Researcher: How does a small helical binder cover a leucine-rich surface while also satisfying the arginines and exposed backbone around it? The target is a CheW-like domain-containing protein from Chromatiaceae.

Its sequence: MSPQGALELVLFRWGTLELALPRDRVQALEADRDPCQPSIGDLLGLPAAAPGLMRLLLVAGPDGTLRIRVQEPVTRVRLPAAAIHPLPPLLAARLRLPWVRALAHRPGQGPGVLTVILDPVGPGTPC

The starting 65-residue minibinder: MSKENLKEILRLMFDPEDAKAGMKYLEKKEFKDSGEMIDFVLNFGNTEEGKKAIEEAKKELEKEQ

Predicted structure:
Amino acid sequence: MSPQGALELVLFRWGTLELALPRDRVQALEADRDPCQPSIGDLLGLPAAAPGLMRLLLVAGPDGTLRIRVQEPVTRVRLPAAAIHPLPPLLAARLRLPWVRALAHRPGQGPGVLTVILDPVGPGTPC
Amino acid sequence: MSKENLKEILRLMFDPEDAKAGMKYLEKKEFKDSGEMIDFVLNFGNTEEGKKAIEEAKKELEKEQ
Repeated sequence: MSPQGALELVLFRWGTLELALPRDRVQALEADRDPCQPSIGDLLGLPAAAPGLMRLLLVAGPDGTLRIRVQEPVTRVRLPAAAIHPLPPLLAARLRLPWVRALAHRPGQGPGVLTVILDPVGPGTPC
Repeated sequence: MSKENLKEILRLMFDPEDAKAGMKYLEKKEFKDSGEMIDFVLNFGNTEEGKKAIEEAKKELEKEQ
């Protein structure tokens, strides 16, 4: 994560949630040709998404590449560091979902919508 | 301003009891901008108002049992 300048993110949705991964965690973006792979909803314990087009993300995890299905569209954005608000350490230590690293509000995003930045390789993982 | 997205974020991040407390507190809160919403999520268990809301929500849940 680059605390100066900006962070590049791969952005996608799941239901009403707007989610993102750091770009450097995303190794590849492929067509979703095998529905047997878990969705981001499965991994986060979220309800199934409405029917629609999906993509497959190949994501660097703590034990190798994760194959994760997400809803289209999948876009790449660049956010200034000032728009990214990392979780305080005490909060991060007590999360139900340990992948959550930060919250952000993107320019032009509606006032009731935040982006949740995830990282399967957390601060306690070697990096 | 819709609070439904913020409720989903609380459900994603927190244990059910804490998320329920946060959602009750959220219903009473008005936000001027997204910065206030982020501050709310990151700090609601650490502010005096948030601590009181969590205690009140936990007491209400105990009465419902």

Modeller: Every structure and change in binding here is predicted, not measured. The binder starts with helices 1 and 3 against the leucines and a salt bridge from helix 2. Each mutant is built on and compared with the working design, the best binder so far.

Researcher: What about Met37 to Leu, Ile38 to His and Leu42 to Ile?

Modeller: This mutant ranks lower and has no reliable bound model. Ile38 originally touches target His85, Leu103, Ala104 and Leu114, a largely nonpolar patch that may suit histidine poorly.

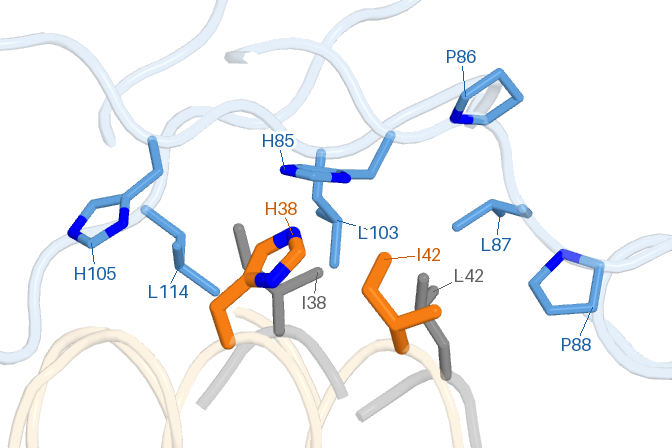
Leu42 to Ile and Ile38 to His, old side chains gray and new orange, with target His85, Leu87 and Leu103 in blue. Here and below, any dashes link polar atoms that lie close in one sampled model; only those that persist from model to model count as bonds in the text.

Researcher: Met1 to Gly, Asn5 to His, Arg11 to Val and Ser34 to Leu?

Modeller: Predicted binding is far weaker, and the new contacts are uncertain. Leucine cannot reproduce Ser34's hydrogen bond to target His105, and histidine may disturb Asn5's bonds to the backbone of target Thr16 and Leu114.

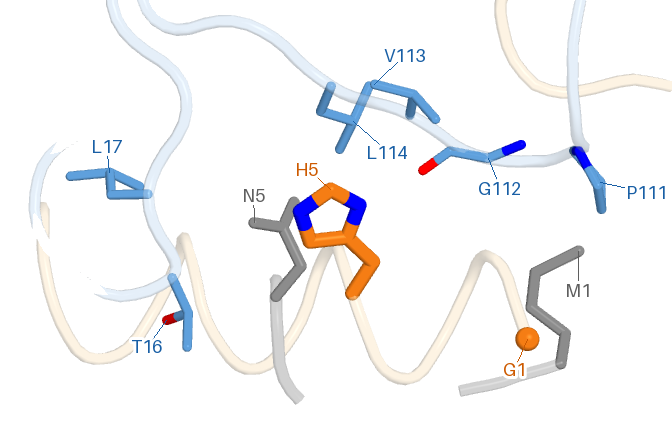
Asn5 to His and Met1 to Gly, near target Thr16, Gly112 and Leu114.

Researcher: Glu8 to Trp, Phe14 to Thr and Ser34 to His?

Modeller: It ranks far lower, with no dependable placement. Threonine probably covers target Leu91 less well than Phe14, while the larger side chains might crowd target Leu17 and His105.

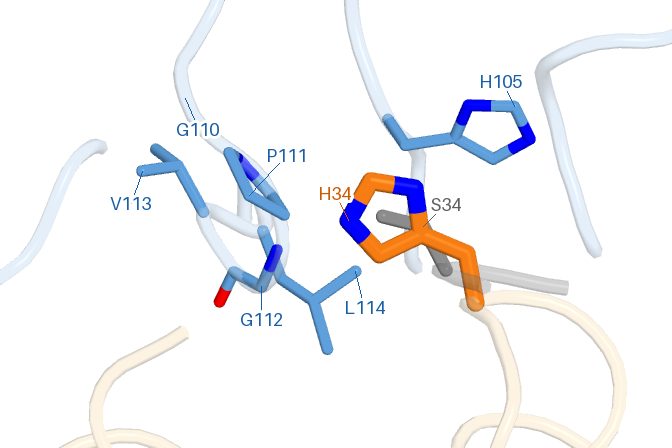
Ser34 to His, beside target His105.

Researcher: Glu8 to Lys, Ile9 to Leu and Ile38 to Val?

Modeller: The combination is predicted to impair binding. Both isoleucines contact target Leu114, so shape may matter as well as hydrophobicity, but the charge also reverses at position 8 and the new geometry is unresolved.

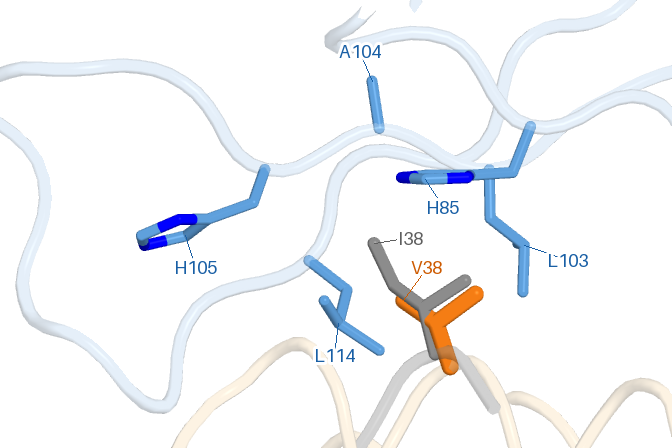
Ile38 to Val, among target His85, Leu103 and Leu114.

Researcher: Asn5 to Gln, Leu12 to Ala and Asp18 to Gly?

Modeller: It is far inferior by the score. Its placement is uncertain, but alanine is probably too short to replace Leu12 against target Leu44, Leu46, Leu97 and Val116. Glycine also cannot keep Asp18's salt bridge to target Arg94.

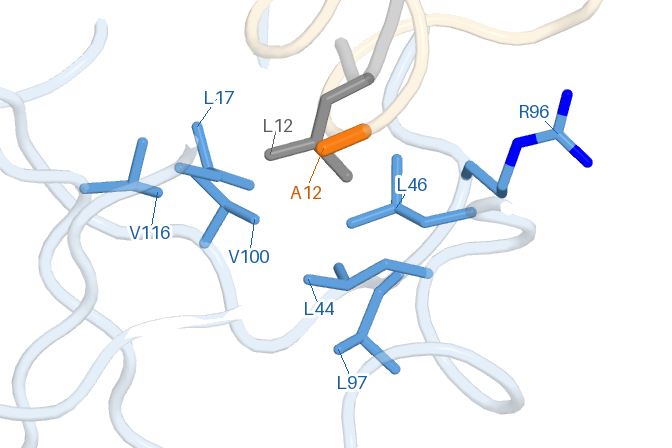
Leu12 to Ala, facing target Leu44, Leu46, Leu97 and Val116.

Researcher: Asn5 to Gln, Met13 to Pro and Phe14 to Gly?

Modeller: This ranks far lower, without a trustworthy complex. Met13 contacts target Leu87, Leu95 and Val100 and bonds backbone to backbone with target Arg96. Proline could distort that arrangement, while glycine removes the ring lying against target Leu91.

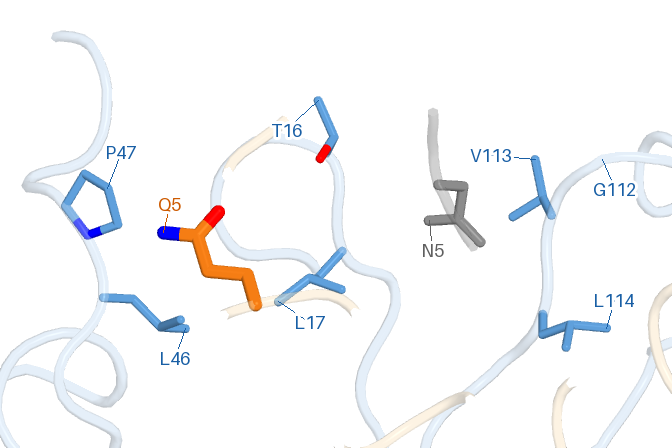
Asn5 to Gln, overlaid on the earlier design's pose near target Thr16 and Leu114.

Researcher: Asn5 to Gln, Asp18 to Ser and Leu42 to Tyr?

Modeller: This is predicted to improve binding and becomes the working design. Leu42 reaches only target Leu87 and Pro88. Tyrosine adds target His85, Pro86, Leu91 and Leu103, and hydrogen-bonds to the backbone of His85 and Leu103. A hydroxyl-tipped ring suits a nonpolar patch with exposed backbone. That plausibly outweighs losing the salt bridge, position 5's bond to target Thr16 and Met13's contact with target Leu87.

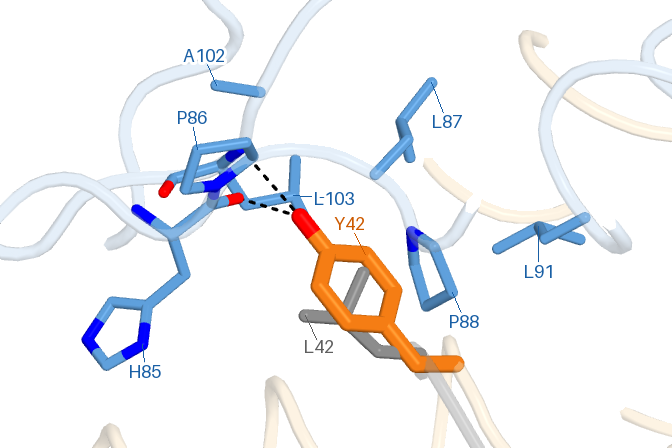
Leu42 to Tyr, with target His85, Pro88 and Leu103.

Researcher: Ser2 to Gln, Arg11 to Tyr and Asp15 to Glu?

Modeller: Predicted binding is essentially unchanged, so the working design stays. Tyr11's backbone and Glu15 engage target Arg96 more closely, and Met37 gains target Leu114, but position 2 now only grazes target Gly112. These shifts may cancel.

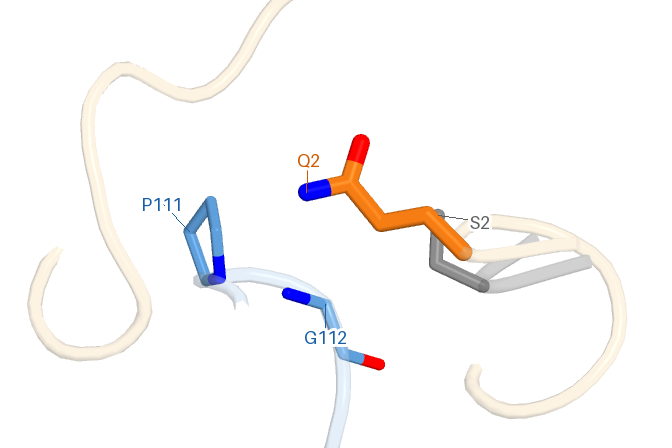
Ser2 to Gln, beside target Pro111 and Gly112.

Researcher: Ser2 to Thr, Leu12 to Tyr, Ser34 to Met and Tyr42 to His?

Modeller: The mutant ranks far lower, and its contacts cannot be assigned. Tyrosine may overfill Leu12's aliphatic pocket, and the shorter histidine may miss Tyr42's backbone partners.

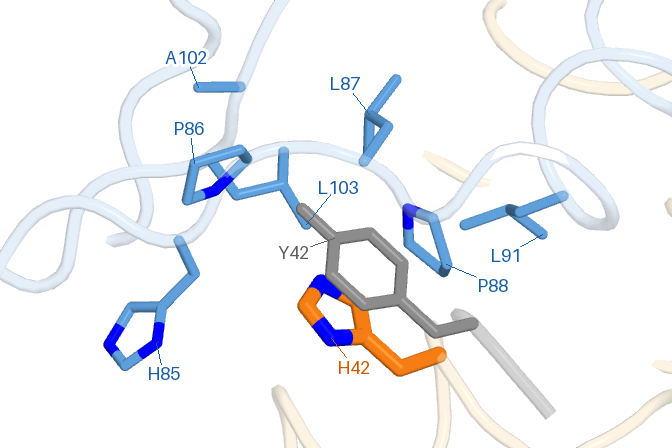
Tyr42 to His, near target His85 and Leu103.

Researcher: Leu6 to Arg, Leu12 to Val, Asp15 to Tyr and Lys32 to Asn?

Modeller: Predicted binding is much weaker, with no clear bound arrangement. Of the original residues, only Leu12 makes substantial contact, so valine's shorter reach is one suspect. Arg6 might also disturb the binder's fold.

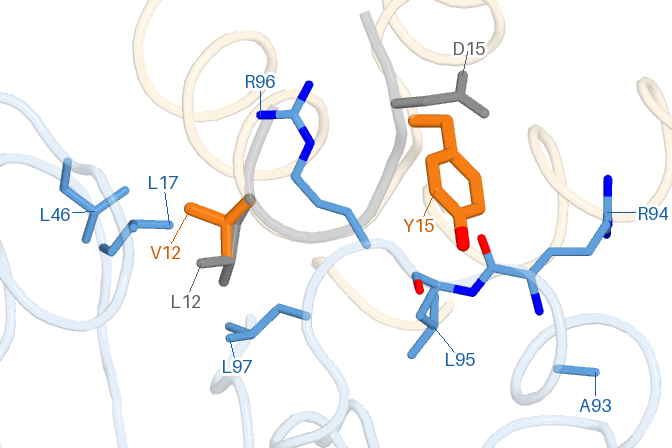
Leu12 to Val and Asp15 to Tyr, overlaid on the earlier design's pose near target Arg96 and Leu97.

Researcher: Glu8 to Gln, Arg11 to Lys and Tyr42 to Pro?

Modeller: By the score, it is far inferior. The complex is uncertain, but proline removes Tyr42's ring and hydroxyl and probably strains helix 3.

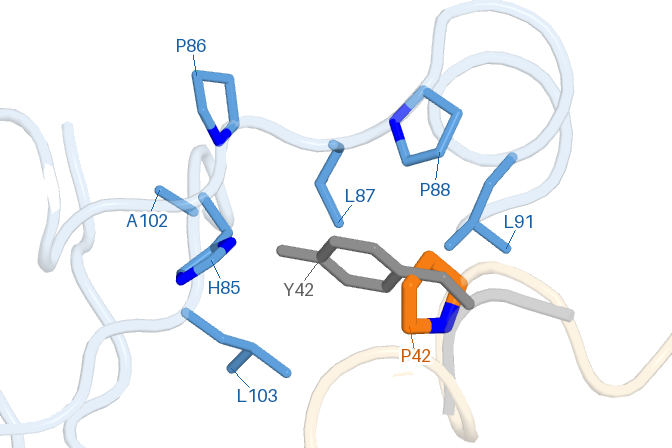
Tyr42 to Pro, overlaid on the earlier design's pose near target His85 and Leu103.

Researcher: Gln5 to Asn, Arg11 to Glu and Tyr42 to Leu?

Modeller: It ranks lower. Asn5 and Glu8 gain hydrogen bonds to target Thr16, Glu11's backbone bonds to target Arg96, and Met13 recovers target Leu87. Yet position 42 retreats to target Leu87 and Pro88 and loses its hydrogen bonds, supporting tyrosine's importance without isolating it.

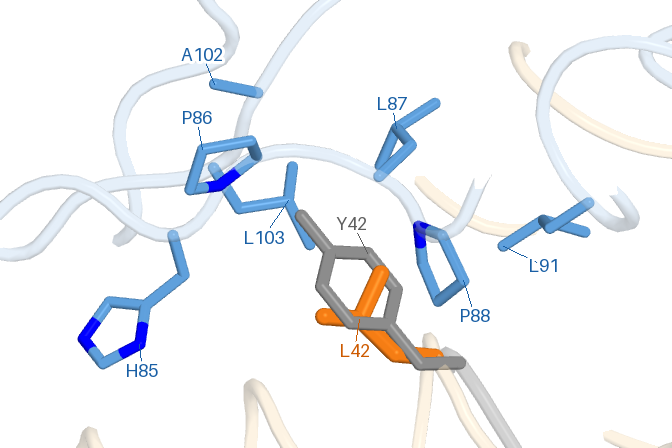
Tyr42 to Leu, with target His85, Leu87, Pro88 and Leu103.

Researcher: Ser2 to Val, Ile9 to His, Pro16 to Glu and Asp33 to Lys?

Modeller: These are predicted to impair binding greatly, leaving no reliable interface. Ile9 rests against target Leu114 and Val116, where burying a polar histidine could be costly. Pro16 and Asp33 have no consistent target contacts to lose.

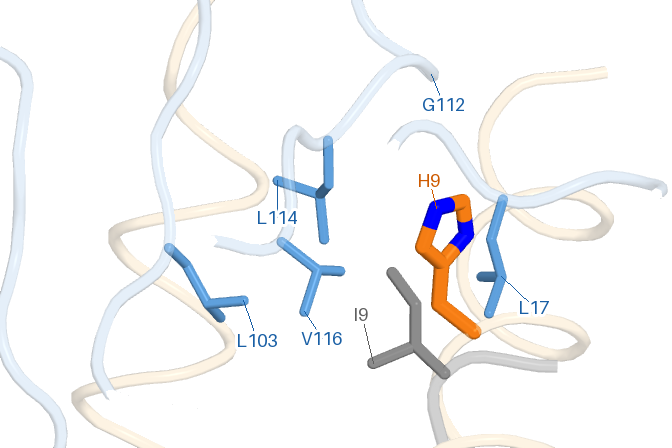
Ile9 to His, facing target Leu114 and Val116.

Researcher: Gln5 to Asn, Met37 to Leu and Tyr42 to Ile?

Modeller: This ranks far lower, with its placement in doubt. Isoleucine lacks tyrosine's reach and hydroxyl, and branched leucine may fit against target Gly112 less well than flexible Met37.

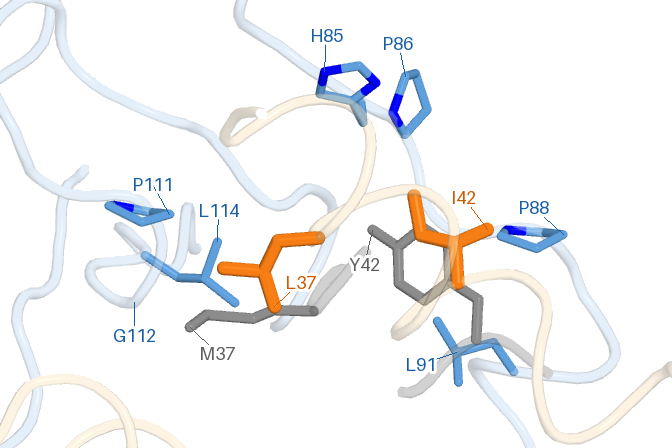
Tyr42 to Ile and Met37 to Leu, near target His85, Pro88 and Gly112.

Researcher: Met13 to Leu, Ser34 to Ile and Gly45 to Ile?

Modeller: Predicted binding is far weaker, and the geometry is unclear. Branching may hinder position 13 against target Leu95 and Val100, or crowd position 34 against target His105. Gly45 has no steady target partner.

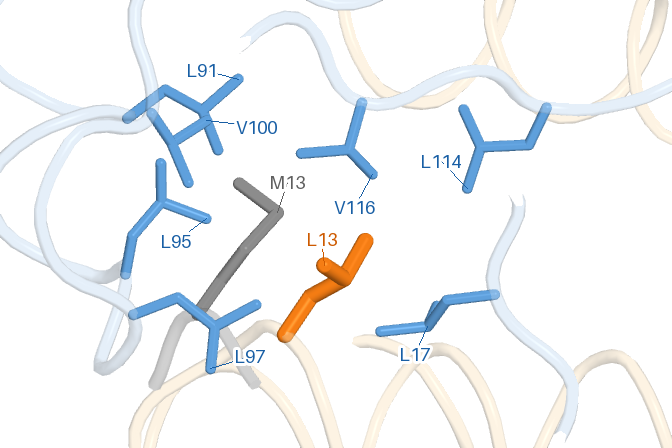
Met13 to Leu, beside target Leu95 and Val100.

Researcher: Asp15 to Lys, Ser18 to Glu, Gly22 to Lys and Ser34 to Ala?

Modeller: This mutant is superior by the score, and all its replacements carry forward. Glu18 restores the salt bridge to target Arg94, Lys15 lies against target Arg96, and Gln5 gains a bond to target Thr16's backbone. Ala34 keeps contact with target His105. Lys22 has no steady partner but may stabilize helix 2 relative to glycine. No single replacement can be credited.

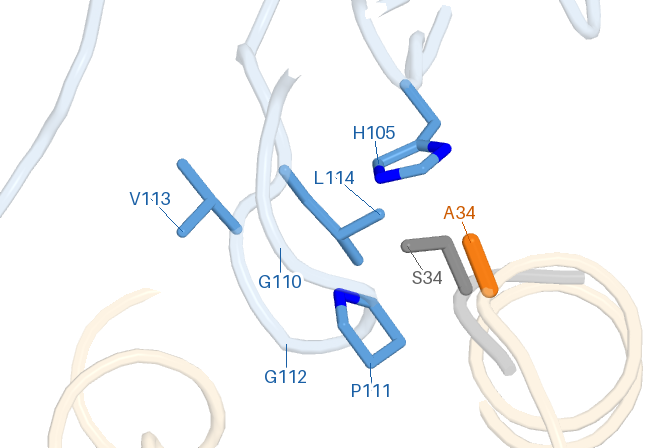
Ser34 to Ala, beside target His105.

Researcher: Met1 to Asp, Glu8 to Ala and Met23 to Ile?

Modeller: Predicted binding is stronger, making this the working design. Position 1 loses contact with target Gly112, Ala8 touches target Leu17 just as glutamate does, and neither residue at 23 consistently meets the target. The contacts do not explain the gain.

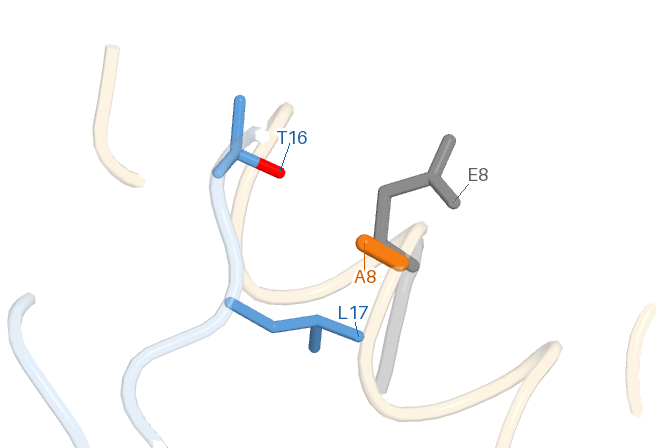
Glu8 to Ala, near target Thr16 and Leu17.

Researcher: Which design is best overall?

Modeller: That one, which ranks far higher than the start. It carries Asp1, Gln5, Ala8, Lys15, Glu18, Lys22, Ile23, Ala34 and Tyr42.

Its sequence: DSKEQLKAILRLMFKPEEAKAKIKYLEKKEFKDAGEMIDFVYNFGNTEEGKKAIEEAKKELEKEQ

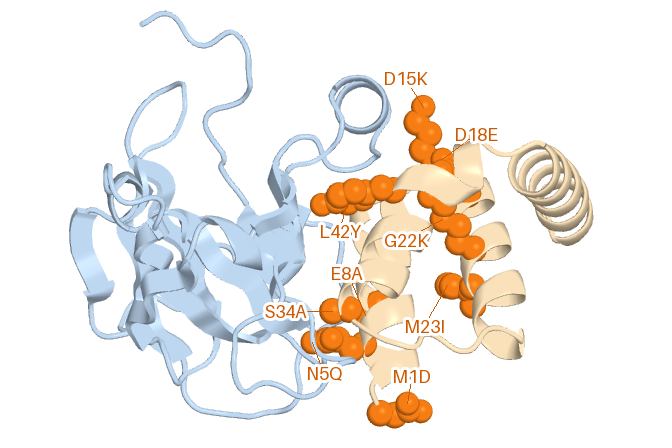
The final complex, target pale blue and binder pale orange, with side chains that differ from the start as orange spheres.

Researcher: What does this target want from a binder?

Modeller: The predictions favor a hydrophobic face built from binder Ile9, Leu12, Met13, Phe14, Met37, Ile38 and Val41, with Tyr42 adding both ring packing and hydrogen bonds to the target backbone. Around it, they favor an amide at 5 for further backbone bonding, an acid at 18 facing target Arg94, and a small residue at 34 beside target His105.

Since the replacements come in groups, the cautions are inferences: avoid polar residues at binder positions 9 and 38, resizing Leu12, shrinking Phe14, bulk at 34, proline in the contacting helices, and giving up Tyr42.